Biochemist: The target is a DUF2963 domain-containing protein from Phytoplasma: MKTIIKEFIDDYGIKVVQEFDKITGHIIKATYYKDDEKIIYYRSDKTIDCIIESVKNTSFTFQEVFYQADGKTIDYIESYERDIDKLIKETYYKSDGKTIDYIKEYDGEDSARILLKKTYYYDDGTIKKIINFWNQ

The starting binder is a nanobody: QVQLQESGGGLVQAGGSLRLSCAASGSVISLYAVTWYRQAPGKQREWVATMRRSGRKEYASSVEGRFTLSRDNAKNTVYLQMNSLKPEDTAVYYCNLEGRDVDYWGQGTQVTVSS

Predicted starting complex, target first:
């Protein structure tokens, strides 16, 4: 895919780098160079697909927020260790994007994701069910 | 109640391809995140790939570029196309459906890649 790159300083003094699809002209990605870097990925209909936060001056993502089809309501969040490529947990939300549905917790090496546990919640935030995988 | 039917495993030479299927009955598969895990003898169950409810696809680094997820909503099935197979891909592959109050697993399908 060929892209067009635009770079500027926004009204808040933040360096922004935008990438556009050369054929459609639609935005694909926007990178905000803040204390931690923020990267917004867009779908072809210009809605937000995900927002990634990375440790400044590194390639290590520590949080990735994924959105439902409206590009506004949270679907799930992936949480990593700050300084290594190690997924710690995934938090899944109900359709309102605010109430937790279930959480998956992981252990393992950088490239491996060993599922340890899933916790399901009632709408009031109390624990409904725990499934442990470490004894499988 | 949801039931899963896994298929498509077998013996293949290195460099070959297999297509695994995870067919659901009793519910609409697109309501769930669909994940493939694999487990070789003496090892822990390792994540391979996930089809999110949105249709977003994610892959373990060890398989990215070689394995491809797809979904056929009319057949209520998620597929794992496995290309350029290596002996290291030898494992039992499990399909998992998860969502609100549900965690369904298939029985697993054996994939064996000979050198």
């Amino acid at each position: 895919m060929k892209t067009i790159i635009k770079e500027f300083i926004d009204d808040y003094g933040i360096k922004v780098v935008q990438e556009f699809d050369k054929i459609t002209g639609h935005i694909i990605k926007a990178t905000y160079y803040k204390d931690d870097e923020k990267i917004i990925y867009y779908r072809s209909d210009k809605t937000i697909d995900c927002i990634i936060e990375s440790v400044k001056n590194t390639s290590f993502t520590f949080q990735e927020v994924f959105y439902q089809a409206d590009g506004k309501t949270i679907d799930y969040i992936e949480s990593y260790e700050r300084d290594i490529d190690k997924l710690i947990k995934e938090t899944y939300y109900k359709s309102d994007g605010k109430t937790i549905d279930y959480i998956k917790e992981y252990d393992g090496e950088d490239s491996a994701r060993i599922l340890l546990k899933k916790t399901y919640y009632y709408d009031d935030g109390t624990i409904k069910k725990i499934i442990n995988f470490w004894n499988q | 109640q949801v039931q899963l039917q896994e298929s498509g495993g077998g013996l293949v030479q290195a460099g070959g391809s297999l297509r695994l299927s995870c067919a659901a009955s009793g519910s609409v598969i697109s309501l769930y995140a669909v994940t493939w895990y694999r487990q070789a003898p003496g090892k822990q169950r390792e994540w391979v790939a996930t089809m999110r409810r949105s249709g977003r696809k994610e892959y373990a680094s060890s398989v990215e570029g070689r394995f491809t997820l797809s979904r056929d909503n009319a057949k209520n099935t998620v597929y794992l196309q496995m290309n350029s197979l290596k002996p290291e891909d030898t494992a039992v592959y499990y399909c998992n459906l998860e969502g609100r109050d549900v965690d369904y697993w298939g029985q697993g399908t054996q994939v064996t890649v000979s050198s």

How does it sit?

Structural biologist: All structures and binding outcomes here are computed predictions, not assay measurements. The nanobody lies across the target's strands and adjoining loops. With sequential rather than antibody numbering, its CDR2 arginines R52, R53 and R56 meet acidic target residues, while its CDR3 residues E98, D101 and D103 meet lysines. Framework Y37, W47 and W105 rest against target L115, R113 and F133.

Biochemist: What does R100H in the binder's CDR3 do?

Structural biologist: It ranks better and becomes the template, the design that further substitutions build on. Arginine lies against target K94 and D101, putting its positive charge near the lysine's. The mostly neutral histidine still touches K94, plausibly with less repulsion.

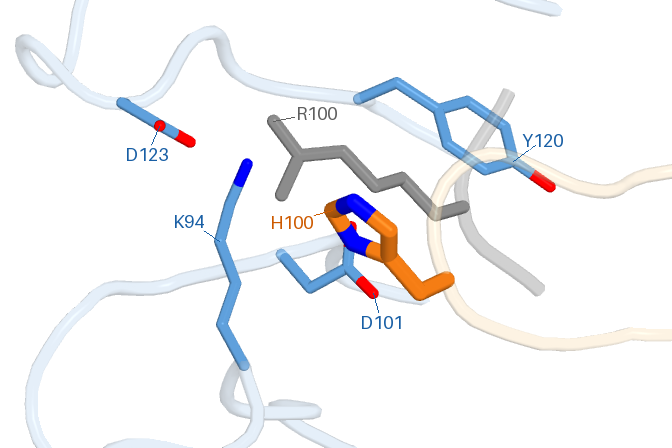
R100H near target K94, D101, Y120 and D123, with the old side chain gray, the new one orange and target residues blue. In every panel, a dashed line is a polar contact in that particular model; the discussion ignores those that don't recur across predictions.

Biochemist: And D103E, in the same loop?

Structural biologist: That candidate ranks far worse. Aspartate forms a salt bridge with target K118 and a hydrogen bond with target Y120. With glutamate, the binder has no reliable placement, suggesting that charge alone is insufficient here.

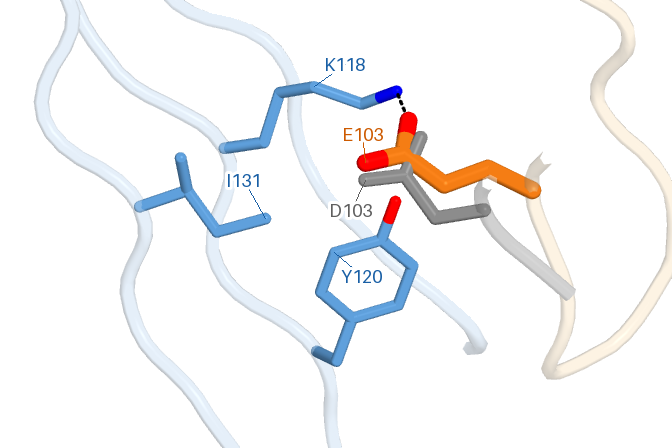
D103E with target K118, Y120 and I131.

Biochemist: What about reversing a charge with D101K?

Structural biologist: It ranks worse. Binder D101 pairs with target K128, which a lysine would presumably repel. The binder sits differently, with the new residue pairing with the target's own D101 and making a backbone hydrogen bond to target Y102.

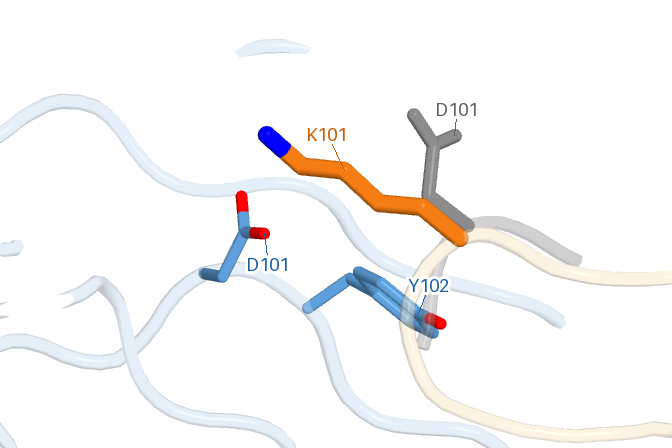
D101K with target D101 and Y102, the old binder overlaid on the new pose.

Biochemist: How does an aromatic ring fare, with D103Y?

Structural biologist: Worse than the template. The links to target K118 and Y120 give way to a different pose, where tyrosine only grazes target K104 and K118.

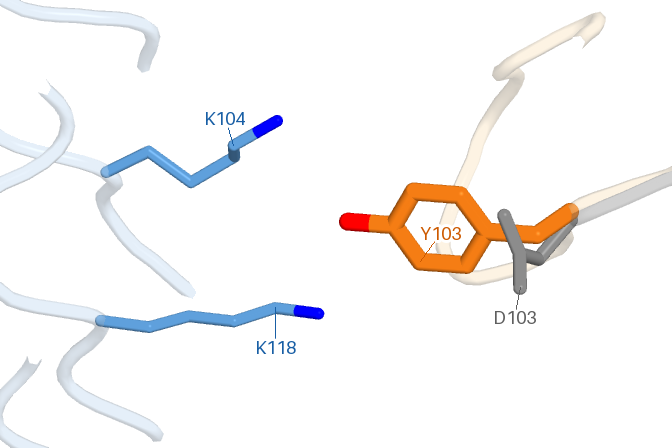
D103Y with target K104 and K118, the old binder overlaid on the new pose.

Biochemist: And D103Q?

Structural biologist: This also ranks worse. A neutral amide cannot reproduce the salt bridge to target K118. The binder shifts, leaving glutamine without a consistent partner.

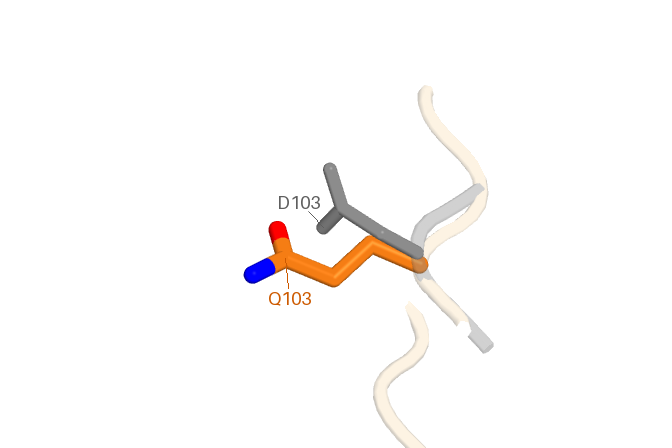
D103Q, the old binder overlaid on the new pose, with no target residue close enough to draw.

Biochemist: What happens with D101P?

Structural biologist: The candidate ranks far worse. Proline gives up the salt bridge to target K128, merely brushing it and Y120, and binder E98 stops resting against target Y102. The rigid ring may also constrain the loop unfavorably.

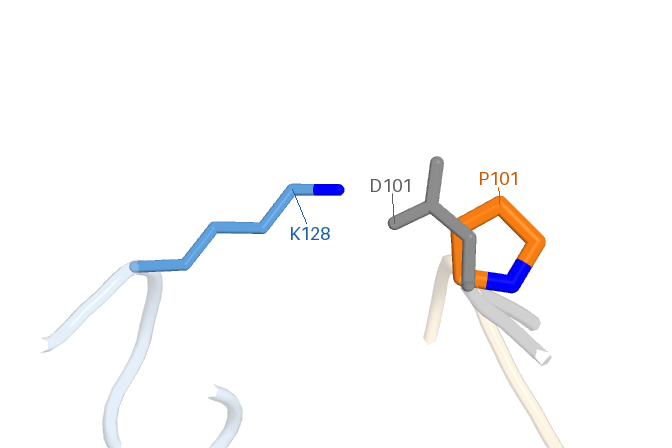
D101P with target K128.

Biochemist: What about something small and polar, D103S?

Structural biologist: It ranks worse. The pose changes and serine finds no lasting contact. Engaging target K118 and Y120 seems to take both aspartate's charge and its length.

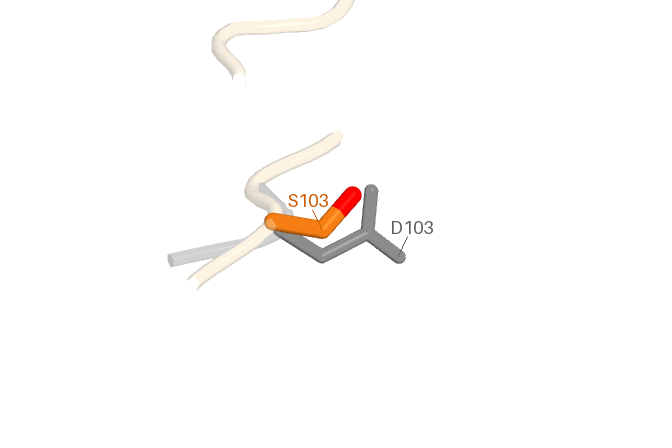
D103S, the old binder overlaid on the new pose, with no target residue within drawing range.

Biochemist: Over in CDR2, what does R56D do?

Structural biologist: It ranks about the same, so the template stays. Arginine pairs with target D49 and leans on F66, whereas aspartate puts like charge beside D49. A new salt bridge between binder E58 and target R113 may compensate.

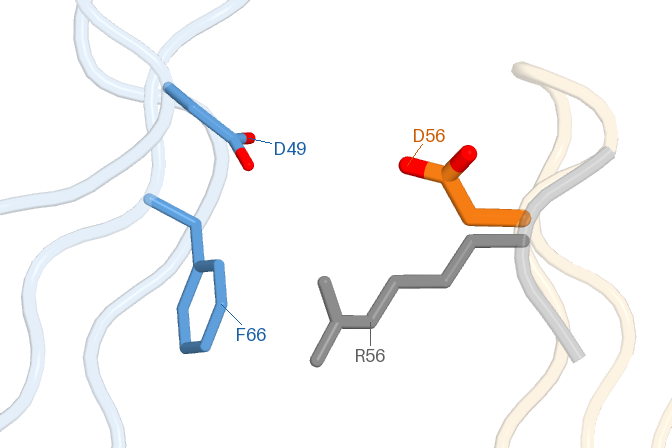
R56D with target D49 and F66.

Biochemist: And E98Y+G99R in CDR3?

Structural biologist: Together they rank far worse. In the template, E98 pairs with target K104 and K118, and G99 skims target D101 and Y102. The candidate cannot be placed with confidence. Added bulk or altered charge could be responsible, but neither substitution is isolated.

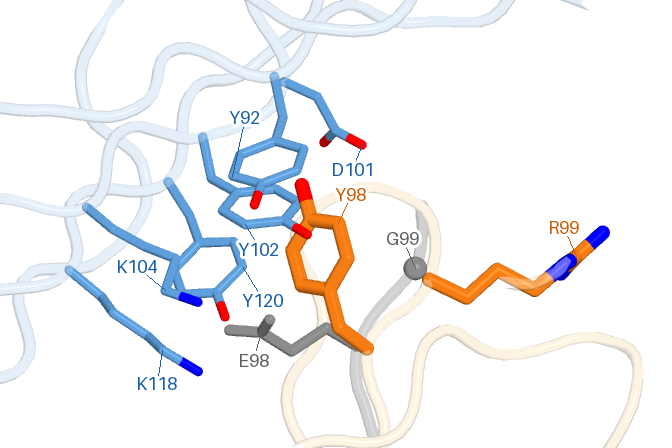
E98Y+G99R overlaid on the earlier pose, with target Y92, D101, Y102, K104, K118 and Y120.

Biochemist: How does R56K compare?

Structural biologist: It comes out roughly level and is not kept. Lysine loses the salt bridge to target D49 and scarcely reaches F66, so those contacts appear dispensable.

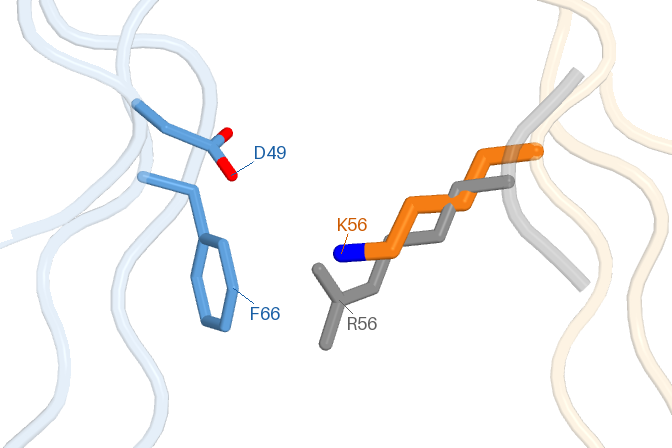
R56K with target D49 and F66.

Biochemist: What if E98G removes that side chain?

Structural biologist: The ranking hardly changes, and the template stays. The salt bridges to target K104 and K118 disappear, as does packing against Y102, and the binder sits differently. The contacts don't explain why this is tolerated.

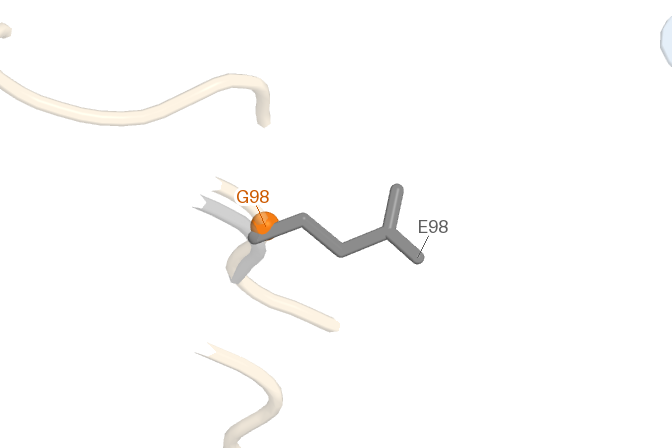
E98G, the old binder overlaid on the new pose, with no target residue near enough to show.

Biochemist: And E58S in CDR2?

Structural biologist: This ranks better and becomes the template. Glutamate sits near target E78, so serine, which has no steady contact itself, probably relieves repulsion. Binder R52 loses its salt bridge to E78 but settles against target Y92, while binder R53 and S54 gain hydrogen bonds to the target's Y93 backbone and D75, respectively.

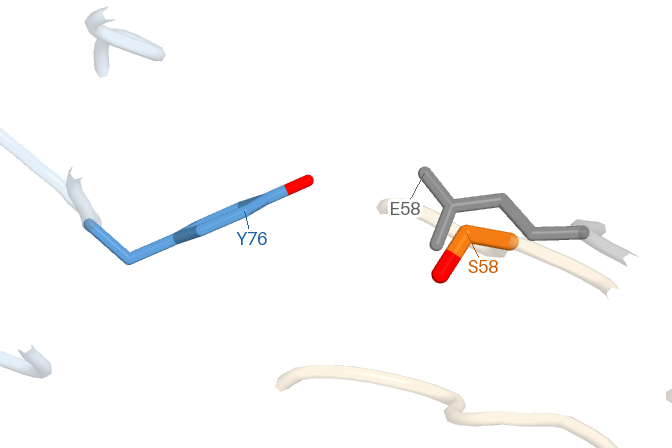
E58S with target Y76.

Biochemist: What about E98D+H100R?

Structural biologist: The pair ranks worse. The shorter acid still pairs with target K104 and K118, but arginine lacks histidine's backbone hydrogen bond to target D101, and binder D103 loses its hydrogen bond to target Y120. This candidate alone cannot apportion the blame.

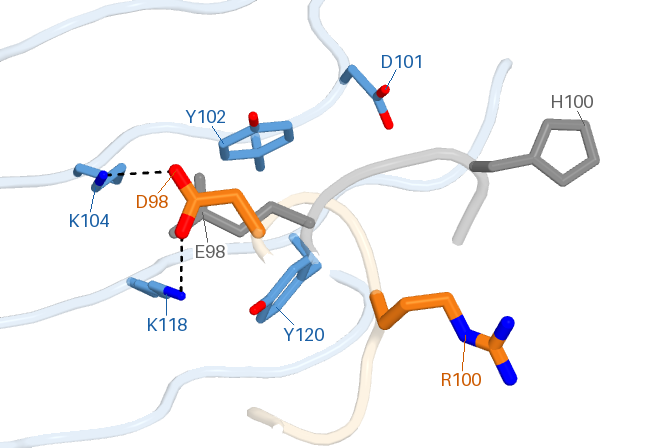
E98D+H100R with target D101, Y102, K104, K118 and Y120.

Biochemist: And A33P+H100R?

Structural biologist: That ranks far worse. Binder A33, in CDR1, only grazes target Y102, while H100 bonds through its backbone to target D101. No dependable pose emerges after the substitutions, leaving proline's role unclear.

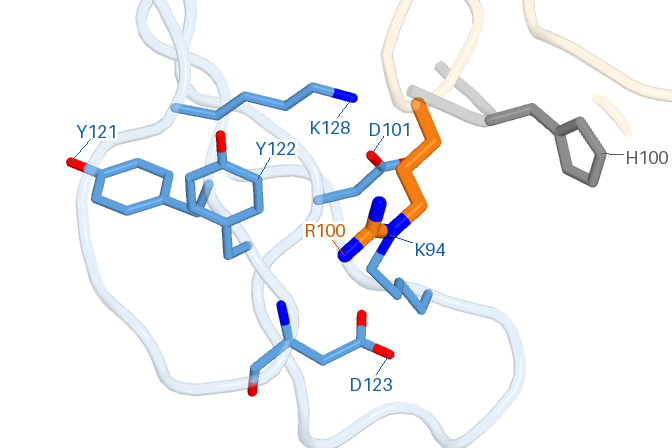
H100R overlaid on the earlier pose, with target K94, D101, Y121, Y122, D123 and K128.

Biochemist: What does H100R do alone?

Structural biologist: It ranks far worse, so it could account for the setbacks in both pairs. Yet the backbone hydrogen bond to target D101 survives, and binder R52 regains its salt bridge to target E78. Histidine is again preferred, though these contacts don't show why.

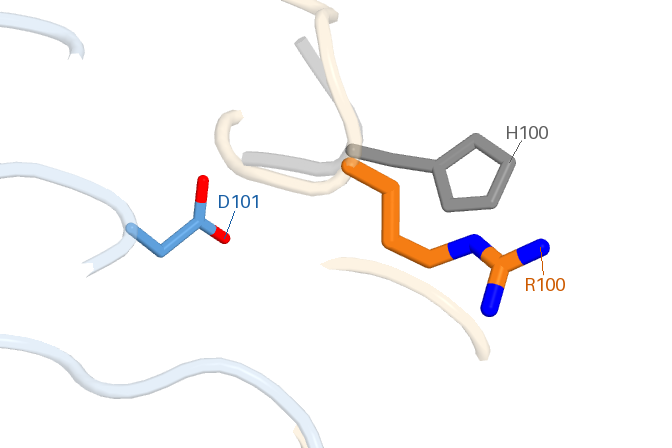
H100R with target D101.

Biochemist: How does D103E fare on this template?

Structural biologist: Again it ranks far worse. Aspartate engages target K118, Y120 and I131, whereas glutamate just brushes target F133. Binder R56, E98 and H100 also lose hydrogen bonds, suggesting that the extra methylene disturbs the wider fit.

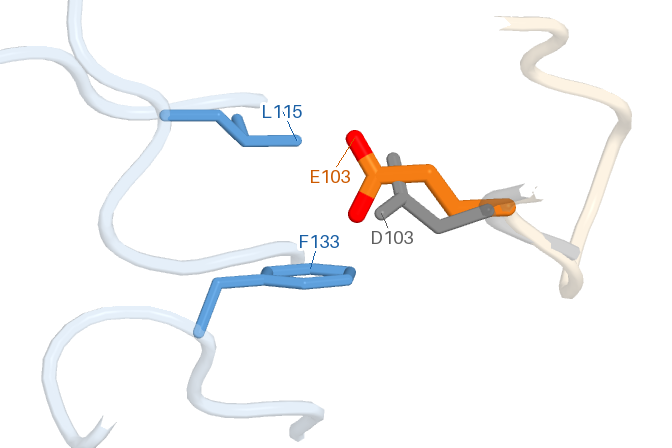
D103E with target L115 and F133, the old binder overlaid on the new pose.

Biochemist: And V34M+V102D, in CDR1 and CDR3?

Structural biologist: This candidate ranks better, and both substitutions are kept. Binder position 34 has no consistent target contact before or after. Position 102 trades a backbone hydrogen bond to target Y120 for a salt bridge with target K129. Binder R52 regains its pairing with target E78, while binder D101 loses its salt bridge to target K128. Another acid plausibly suits this lysine-rich patch, but neither substitution can be credited separately.

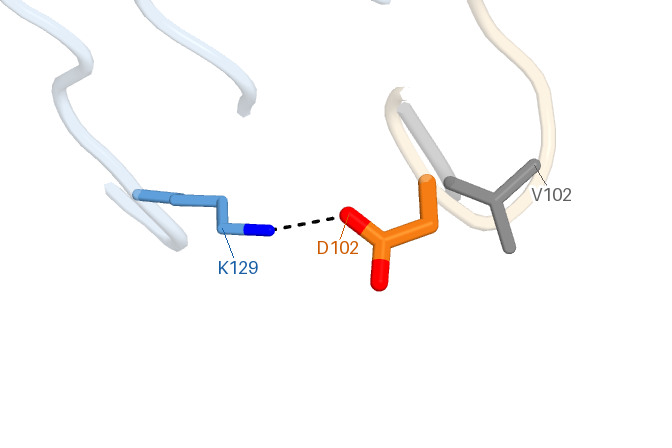
V102D with target K129.

Biochemist: Which design is best overall?

Structural biologist: The one carrying V34M+E58S+R100H+V102D. It ranks far better than the start, with moderate confidence in its predicted interface. Its sequence is: QVQLQESGGGLVQAGGSLRLSCAASGSVISLYAMTWYRQAPGKQREWVATMRRSGRKSYASSVEGRFTLSRDNAKNTVYLQMNSLKPEDTAVYYCNLEGHDDDYWGQGTQVTVSS

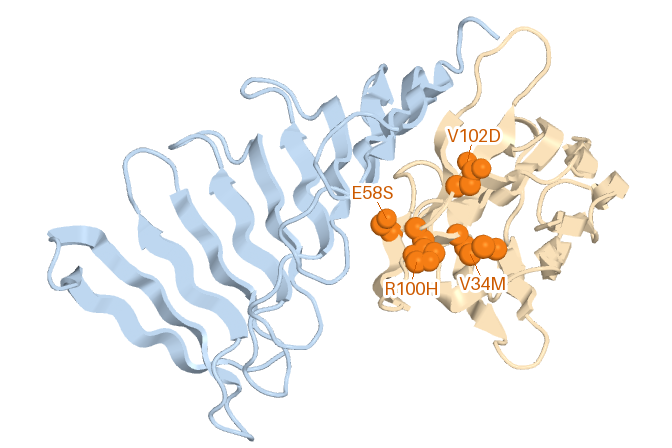
The whole final complex, with the target pale blue, the binder pale orange and side chains that differ from the start as orange spheres.

Biochemist: So what does this target want from a binder?

Structural biologist: The predictions favor an acidic CDR3 facing the target's lysines. The clearest preference is aspartate at binder position 103, against target K118 and Y120. Aspartate also beats lysine or proline at binder 101, and histidine beats arginine at 100. Binder D102 is favored in combination with M34. Binder E98 forms salt bridges, though glycine there ranks similarly.

In CDR2, the best model has R52 against target Y76, Y92, E78 and E90, and small, neutral serine is preferred to glutamate at binder 58. Binder 56 tolerates either charge. Framework aromatics Y37, W47 and W105 cover target L115, R113 and F133, although no substitution tests them.

For predicted binding, avoid replacing binder D103, even with glutamate, and be wary of adding positive charge to CDR3 or proline at its position 101.